The target is a DUF7662 domain-containing protein from Pseudonocardiaceae.

Target sequence: MAGGKYLPLTELLMAAARRGESVVRLSFAELSALVGGLPRSAYHRRTWWGNGYLVQGKSWGDAGWRVQAVDLPGESVSFTRENPRS

Starting nanobody, numbered sequentially like the target: QVQLQESGGGLVQPGGSLRLSCAASGTGSSLNAVGWYRQAPGKERELVASILLSGLSAYAESVEGRFTISRDNVKNTLYLQMNSLKPEDTAMYYCRDFQRDSWGQGTQVTVSS

This is the structural model for those sequences.
Amino acid sequence: MAGGKYLPLTELLMAAARRGESVVRLSFAELSALVGGLPRSAYHRRTWWGNGYLVQGKSWGDAGWRVQAVDLPGESVSFTRENPRS
Amino acid sequence: QVQLQESGGGLVQPGGSLRLSCAASGTGSSLNAVGWYRQAPGKERELVASILLSGLSAYAESVEGRFTISRDNVKNTLYLQMNSLKPEDTAMYYCRDFQRDSWGQGTQVTVSS
């Protein structure tokens, strides 16, 4: 289903997995542009980046990725493969 | 305010190629994260490919290996190179600026013998 705000991020991460990448790094500016805006909590709260069932966490978790690190002052995030398929 | 204009669609035989363009215009209209969608008759619009300002790109599984998204930041233009076209690729193709949630008018691609 292609309706969610974060679908472009999910697709980007799924494509990275198909290419065999193990780490994806994005600036907050890149991610914000990709998903139509990040909320203020993404810029100020590490917990917004939690690997869980909130809508943003599902967007990368459903693609088989998890947040590896977030750099709030540097405004960047890195993702790593959580569950290789088959 | 940004305006997006697609071009390059047309009628092509299976196995053929097309190159779509999407030109952005308007005040302050530099493209950032952008992508191509398509909509076949009776179906929902689906994301085909996306590309970030850095050049990082992603593709729907159905087109990977056949389509290539690219951008020219000087001309403020997005491209989609479509190779090995199949009848299933027949659709109206739209470009989208994700940041502004802006869409073009679409360009028709028809793959038929």
């Amino acid at each position: 289903m292609a309706g969610g705000k974060y679908l472009p991020l999910t697709e980007l991460l799924m494509a990275a997995a198909r290419r065999g990448e193990s780490v994806v790094r994005l600036s907050f500016a890149e991610l914000s542009a990709l998903v139509g805006g990040l909320p203020r909590s993404a810029y100020h709260r590490r917990t917004w980046w939690g690997n869980g069932y909130l809508v943003q966490g599902k967007s990368w978790g459903d693609a088989g990725w998890r947040v590896q690190a977030v750099d709030l002052p540097g405004e960047s995030v890195s993702f790593t493969r959580e569950n290789p398929r088959s | 305010q940004v305006q997006l204009q697609e071009s390059g669609g047309g009628l092509v035989q299976p196995g053929g190629s097309l190159r779509l363009s999407c030109a952005a215009s308007g005040t302050g209209s530099s493209l950032n994260a952008v992508g191509w969608y398509r909509q076949a008759p009776g179906k929902e619009r689906e994301l085909v490919a996306s590309i970030l300002l850095s050049g990082l790109s992603a593709y729907a599984e159905s087109v990977e290996g056949r389509f290539t998204i690219s951008r020219d930041n000087v001309k403020n233009t997005l491209y989609l190179q479509m190779n090995s076209l199949k009848p299933e690729d027949t659709a109206m193709y739209y470009c989208r600026d994700f940041q502004r949630d802006s869409w073009g008018q679409g360009t028709q691609v028809t793959v038929s013998s």

All structures and outcomes here are computed predictions, and none has been tested experimentally.

The first candidate makes two substitutions, A58I and Q99Y. The binder's Ala58, in CDR2, rests against target Leu12, while its Gln99, in CDR3, lies against target Ala33 and shares a backbone hydrogen bond with it. The pair ranks far lower than the starting design and yields no reliable binding pose. Either larger side chain may crowd the target, but their effects cannot be separated.

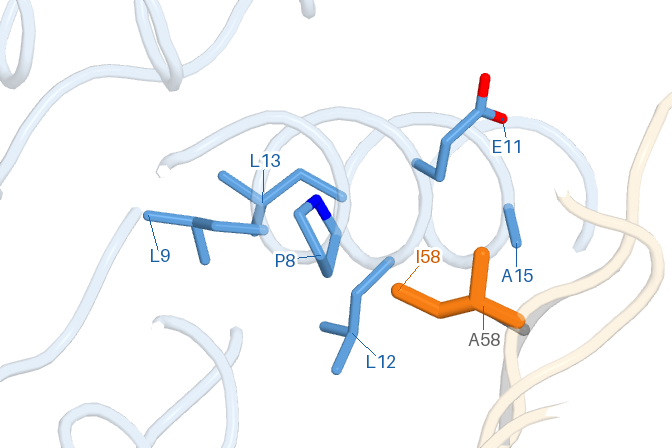
A58I is overlaid on the earlier pose near target Glu11, Leu12 and Ala15, with the old side chain gray, the new one orange and target residues blue. Only one of the repeated predictions is pictured each time, with dashes for its possible hydrogen bonds; some don't hold up in repeat predictions, and the text doesn't count them.

The next candidate combines N32D in CDR1 with L56A in CDR2. The binder's Asn32 touches target Ala33, and its Leu56 meets target Leu12. This combination is predicted to be strongly deleterious, and its placement on the target is uncertain. The added charge, the lost hydrophobic bulk or both could be responsible.

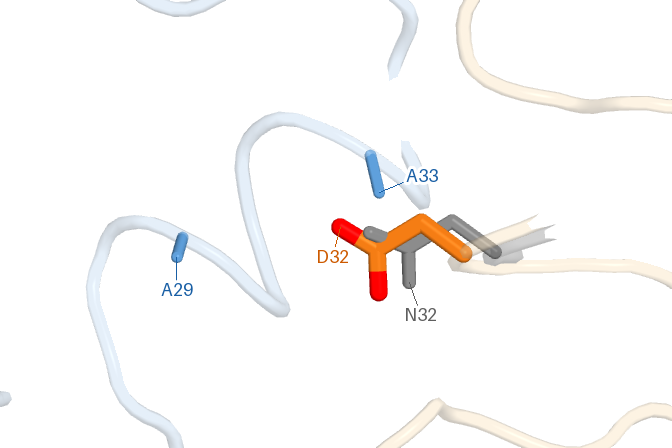
N32D is shown with target Ala29 and Ala33.

A33D changes the binder's own Ala33, a CDR1 residue nestled against target Ala33 and Leu34. By the score it is far inferior, again without a dependable pose. A carboxylate is costly to strip of water, and this nonpolar helical patch probably offers nothing in return.

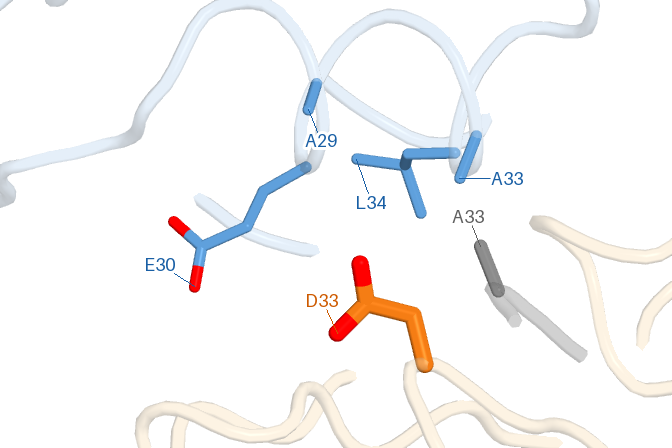
A33D is shown with target Glu30, Ala33 and Leu34.

L56Y and Q99E come together, replacing the binder's leucine on target Leu12 and its glutamine on target Ala33. The candidate ranks higher and becomes the working design. Tyr56 keeps the Leu12 contact and adds hydrogen bonds to target Arg19 and Glu21, while Glu99 does just what glutamine did. The new bonds suggest a gain at position 56, although neither substitution is tested alone here.

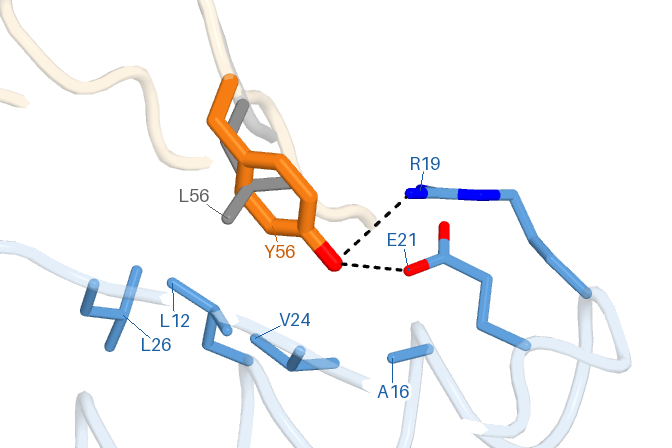
L56Y is shown with target Leu12, Arg19 and Glu21.

Now Y56L is paired with S57T. The binder's Tyr56 reaches target Leu12, Arg19 and Glu21, and its Ser57 makes a backbone hydrogen bond to Arg19. The result ranks lower than the working design. Leu56 only grazes target Val24 and Leu26, and Thr57 scarcely reaches Arg19. Elsewhere, binder Leu52 gains contact with target Leu12, and binder Phe98 leaves target Pro8. The missing hydrogen bonds plausibly explain the decline, to which either substitution may contribute.

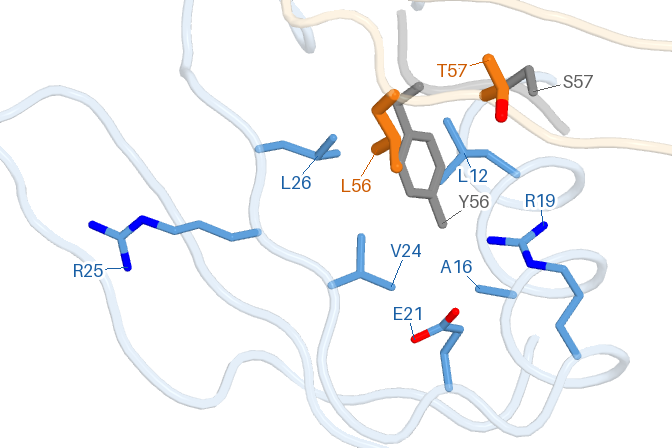
Y56L and S57T are shown with target Arg19, Glu21, Val24 and Leu26.

Y59S shortens a CDR2 residue whose backbone hydrogen-bonds to target Arg18. The change is predicted to be beneficial and joins the working design. Ser59 retains the bond, which needs no aromatic ring, and the binder's framework Leu47 now touches target Pro8. The binder may settle a little differently, but the contacts do not clearly explain the gain.

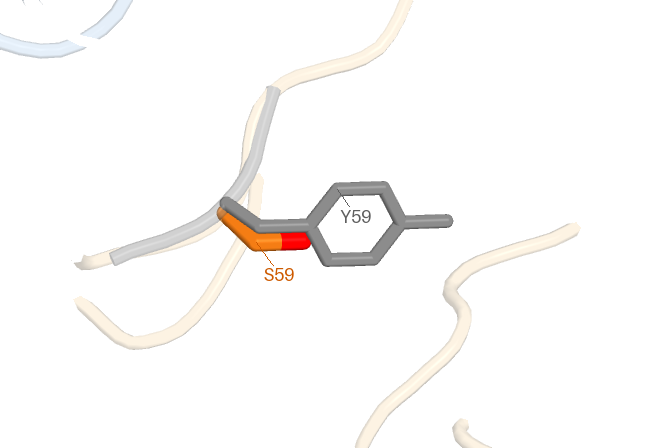
Y59S is shown with no target residue near enough to be drawn.

A33S adds a hydroxyl to the binder methyl group that faces target Ala33 and Leu34. This candidate ranks far lower, and no trustworthy pose emerges. Since serine is hardly larger than alanine, the site appears sensitive to polarity even without a charge.

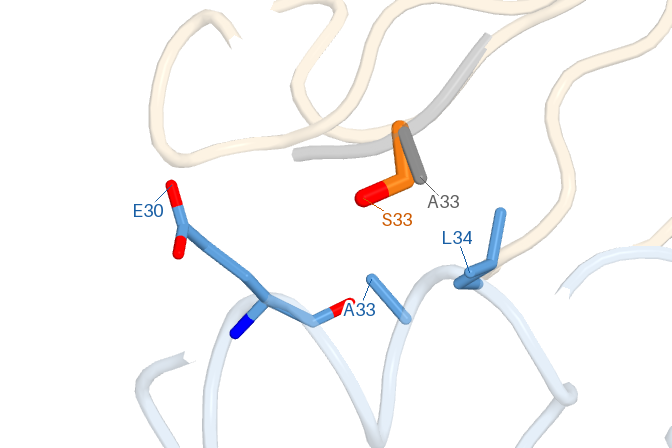
A33S is overlaid on the earlier pose beside target Glu30, Ala33 and Leu34.

With L52F, an aromatic ring replaces the CDR2 leucine that sits among target Leu12, Glu30 and Leu34. The score places it far below the working design. The binder adopts another pose, with Phe52 against target Pro8, Glu11 and Leu34. Both residues are hydrophobic, so the likely problem is shape: a broad, rigid ring may not fit where leucine does.

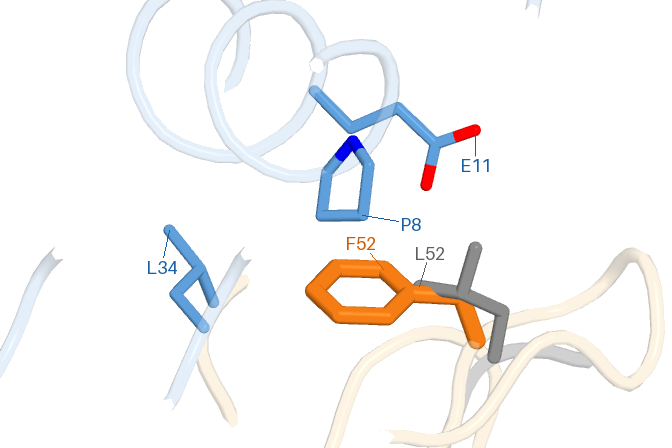
L52F is shown in superimposed designs with target Pro8, Glu11 and Leu34.

E99V alters the CDR3 residue that touches target Ala33 and bonds to it backbone to backbone. The prediction is strongly deleterious. Val99 still contacts Ala33, but the hydrogen bond is gone. Valine branches close to the main chain and may disfavor a loop geometry that glutamine and glutamate both allow, showing how a backbone bond can depend on a side chain.

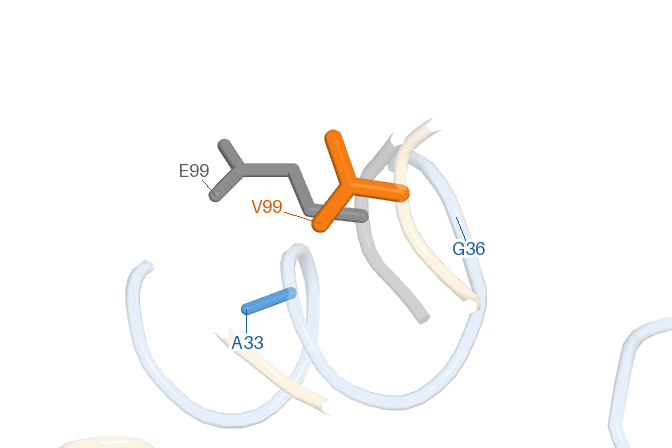
E99V is shown with target Ala33 and Gly36.

Y56R replaces the binder tyrosine that lies against target Leu12 and Glu21 and hydrogen-bonds to Arg19 and Glu21. It is superior by the score and is carried forward. Arg56 lays its aliphatic stem along target Leu12 and Val24 and forms a salt bridge with Glu21, while the binder's framework Glu64 gains packing against target Arg18. The salt bridge and packing apparently outweigh having a second positive charge near target Arg19.

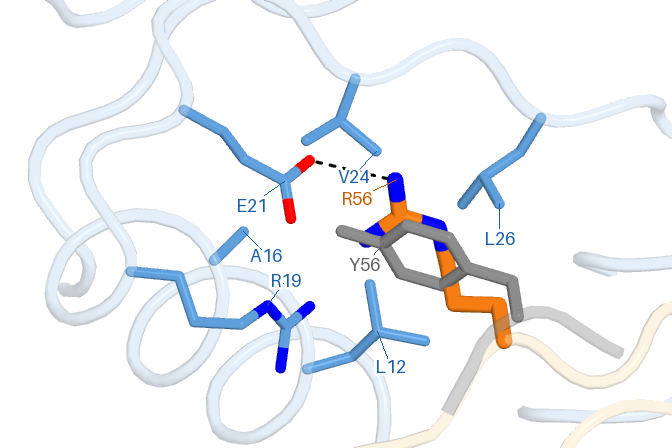
Y56R is shown with target Leu12, Arg19, Glu21 and Val24.

R56L restores the original residue in place of the binder arginine spanning target Leu12, Val24 and Glu21. The candidate ranks lower. Leu56 keeps only the Leu12 contact. This single substitution shows that arginine is preferred to leucine here, probably because it serves both the nonpolar surface and the acid beside it.

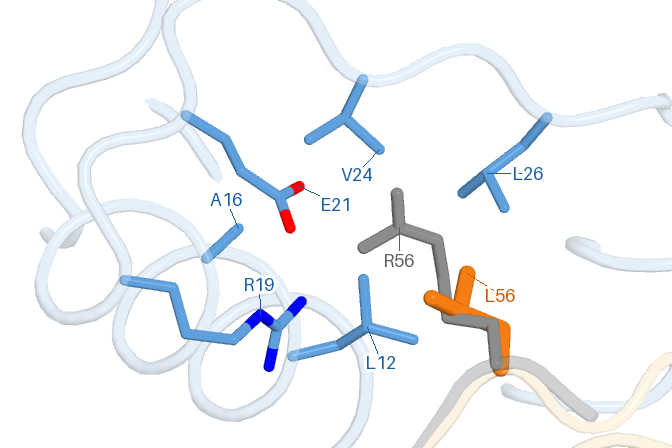
R56L is shown with target Leu12, Glu21 and Val24.

A58T enlarges the binder alanine resting on target Leu12. By the score, the result is far inferior. Thr58 touches both Leu12 and Ala15 of the target, but binder Leu52 loses its hold on Leu12. A branched side chain may prop the binder away from this helix, which would also fit the earlier candidate containing A58I.

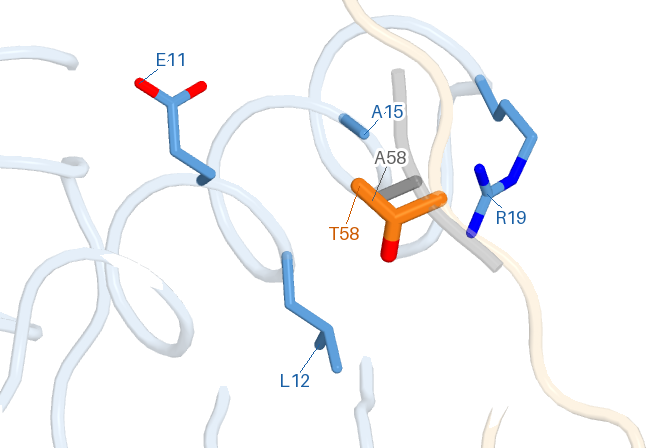
A58T is shown with target Glu11, Leu12 and Ala15.

Two CDR2 serines change in S54D and S57G. Ser54 hydrogen-bonds to target Glu30, and the backbone of Ser57 bonds to target Arg19. Together the substitutions are predicted to be deleterious. Gly57 preserves its bond, but Asp54 puts a negative charge beside Glu30. Binder Leu52 loses Glu30, while Arg56 moves from target Leu12 and Arg19 toward Glu30 and the backbone of Arg25. Charge repulsion is a likely cause, though glycine's flexibility may also matter.

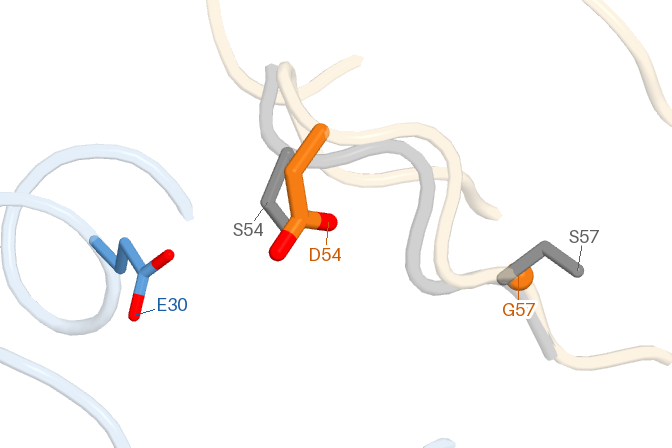
S54D and S57G are shown with target Glu30.

R56N puts a short, neutral amide in place of the binder arginine that contacts target Leu12 and Val24 and pairs with Glu21. It ranks below the working design. Asn56 merely brushes target Arg25 and Leu26. Polarity alone seems insufficient without the length to cover Leu12 and reach Glu21.

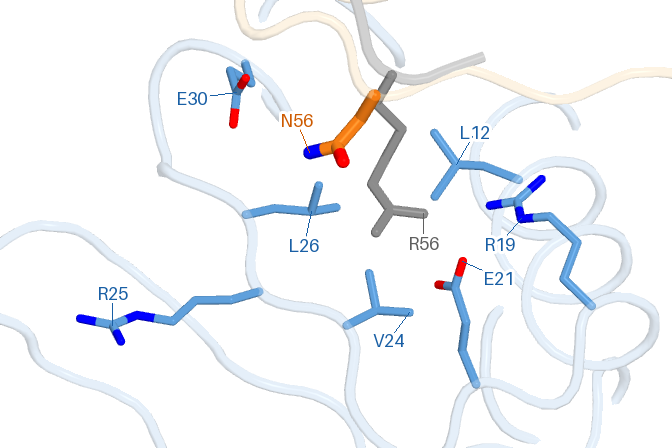
R56N is shown with target Leu12, Glu21, Arg25 and Leu26.

Another candidate couples S54D with F98R. The binder's Ser54 bonds to target Glu30, and its Phe98, in CDR3, covers target Pro8 and Leu34. The ranking falls a long way. Asp54 again faces a like charge, and Arg98 turns to target Val35 and Gly36, hydrogen-bonding to the backbones of Lys5 and Val35. Binder Leu52 loses target Leu12 and Glu30 amid other shifts. The new polar bonds probably cannot replace the hydrophobic packing, but the share due to each substitution is unknown.

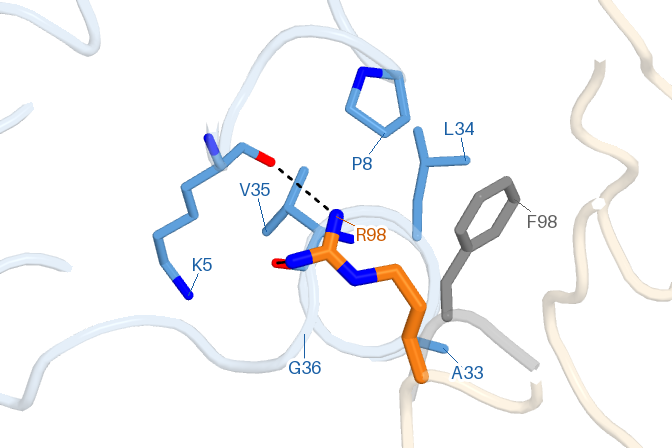
S54D and F98R are shown with target Lys5, Pro8, Leu34 and Val35.

S57W brings a large ring to the binder position whose backbone bonds to target Arg19. It is predicted to be roughly neutral, so the working design keeps serine. Trp57 maintains the bond and also leans on Arg19. There seems to be room here, but little reward for filling it.

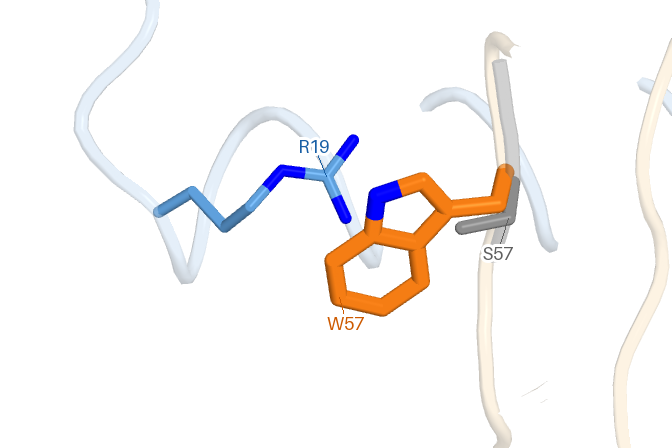
S57W is shown with target Arg19.

A33Q lengthens the binder alanine that meets target Ala33 and Leu34. This candidate ranks far lower. Gln33 touches target Glu30 and Ala33 but misses Leu34. Despite some new contacts elsewhere, binder Leu47 loses target Glu11, Phe98 loses Pro8, and Ser57 loses its bond to Arg19. As with aspartate and serine, a polar group seems ill suited to the site, and here extra bulk may also displace the binder.

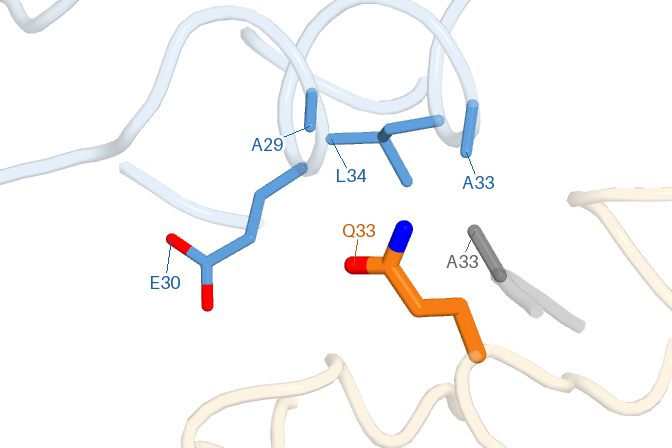
A33Q is shown with target Glu30, Ala33 and Leu34.

The best design overall carries L56R, Y59S and Q99E. It ranks far higher than the starting nanobody, and its interface is predicted with confidence.

Final sequence: QVQLQESGGGLVQPGGSLRLSCAASGTGSSLNAVGWYRQAPGKERELVASILLSGRSASAESVEGRFTISRDNVKNTLYLQMNSLKPEDTAMYYCRDFERDSWGQGTQVTVSS

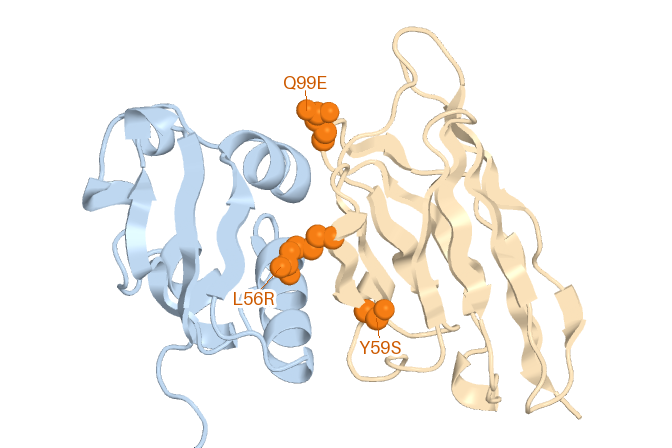
The final complex is shown with the target pale blue, the binder pale orange and the side chains that differ from the start as orange spheres.

The predictions favor a close nonpolar fit to the target's helical Pro8, Leu12, Ala33 and Leu34. The binder supplies it with small alanines at 33 and 58, leucine at 52 and phenylalanine at 98, supported by framework Leu47. At binder position 56, they favor a long side chain that covers target Leu12 and reaches Glu21, with arginine the best of those tried.

Around this core, the favored design keeps binder Ser54 bonded to target Glu30 and binder Glu64 paired with target Arg18. Binder positions 57, 59 and 99 bond through their backbones to target Arg19, Arg18 and Ala33, respectively. Serine or tryptophan suits 57, serine is preferred to tyrosine at 59, and glutamine or glutamate preserves the bond at 99.

The predictions argue against polar residues at binder position 33, branched residues at 58, phenylalanine at 52 and valine at 99. Aspartate at 54 and arginine at 98 also look unfavorable, though both appear only in paired substitutions.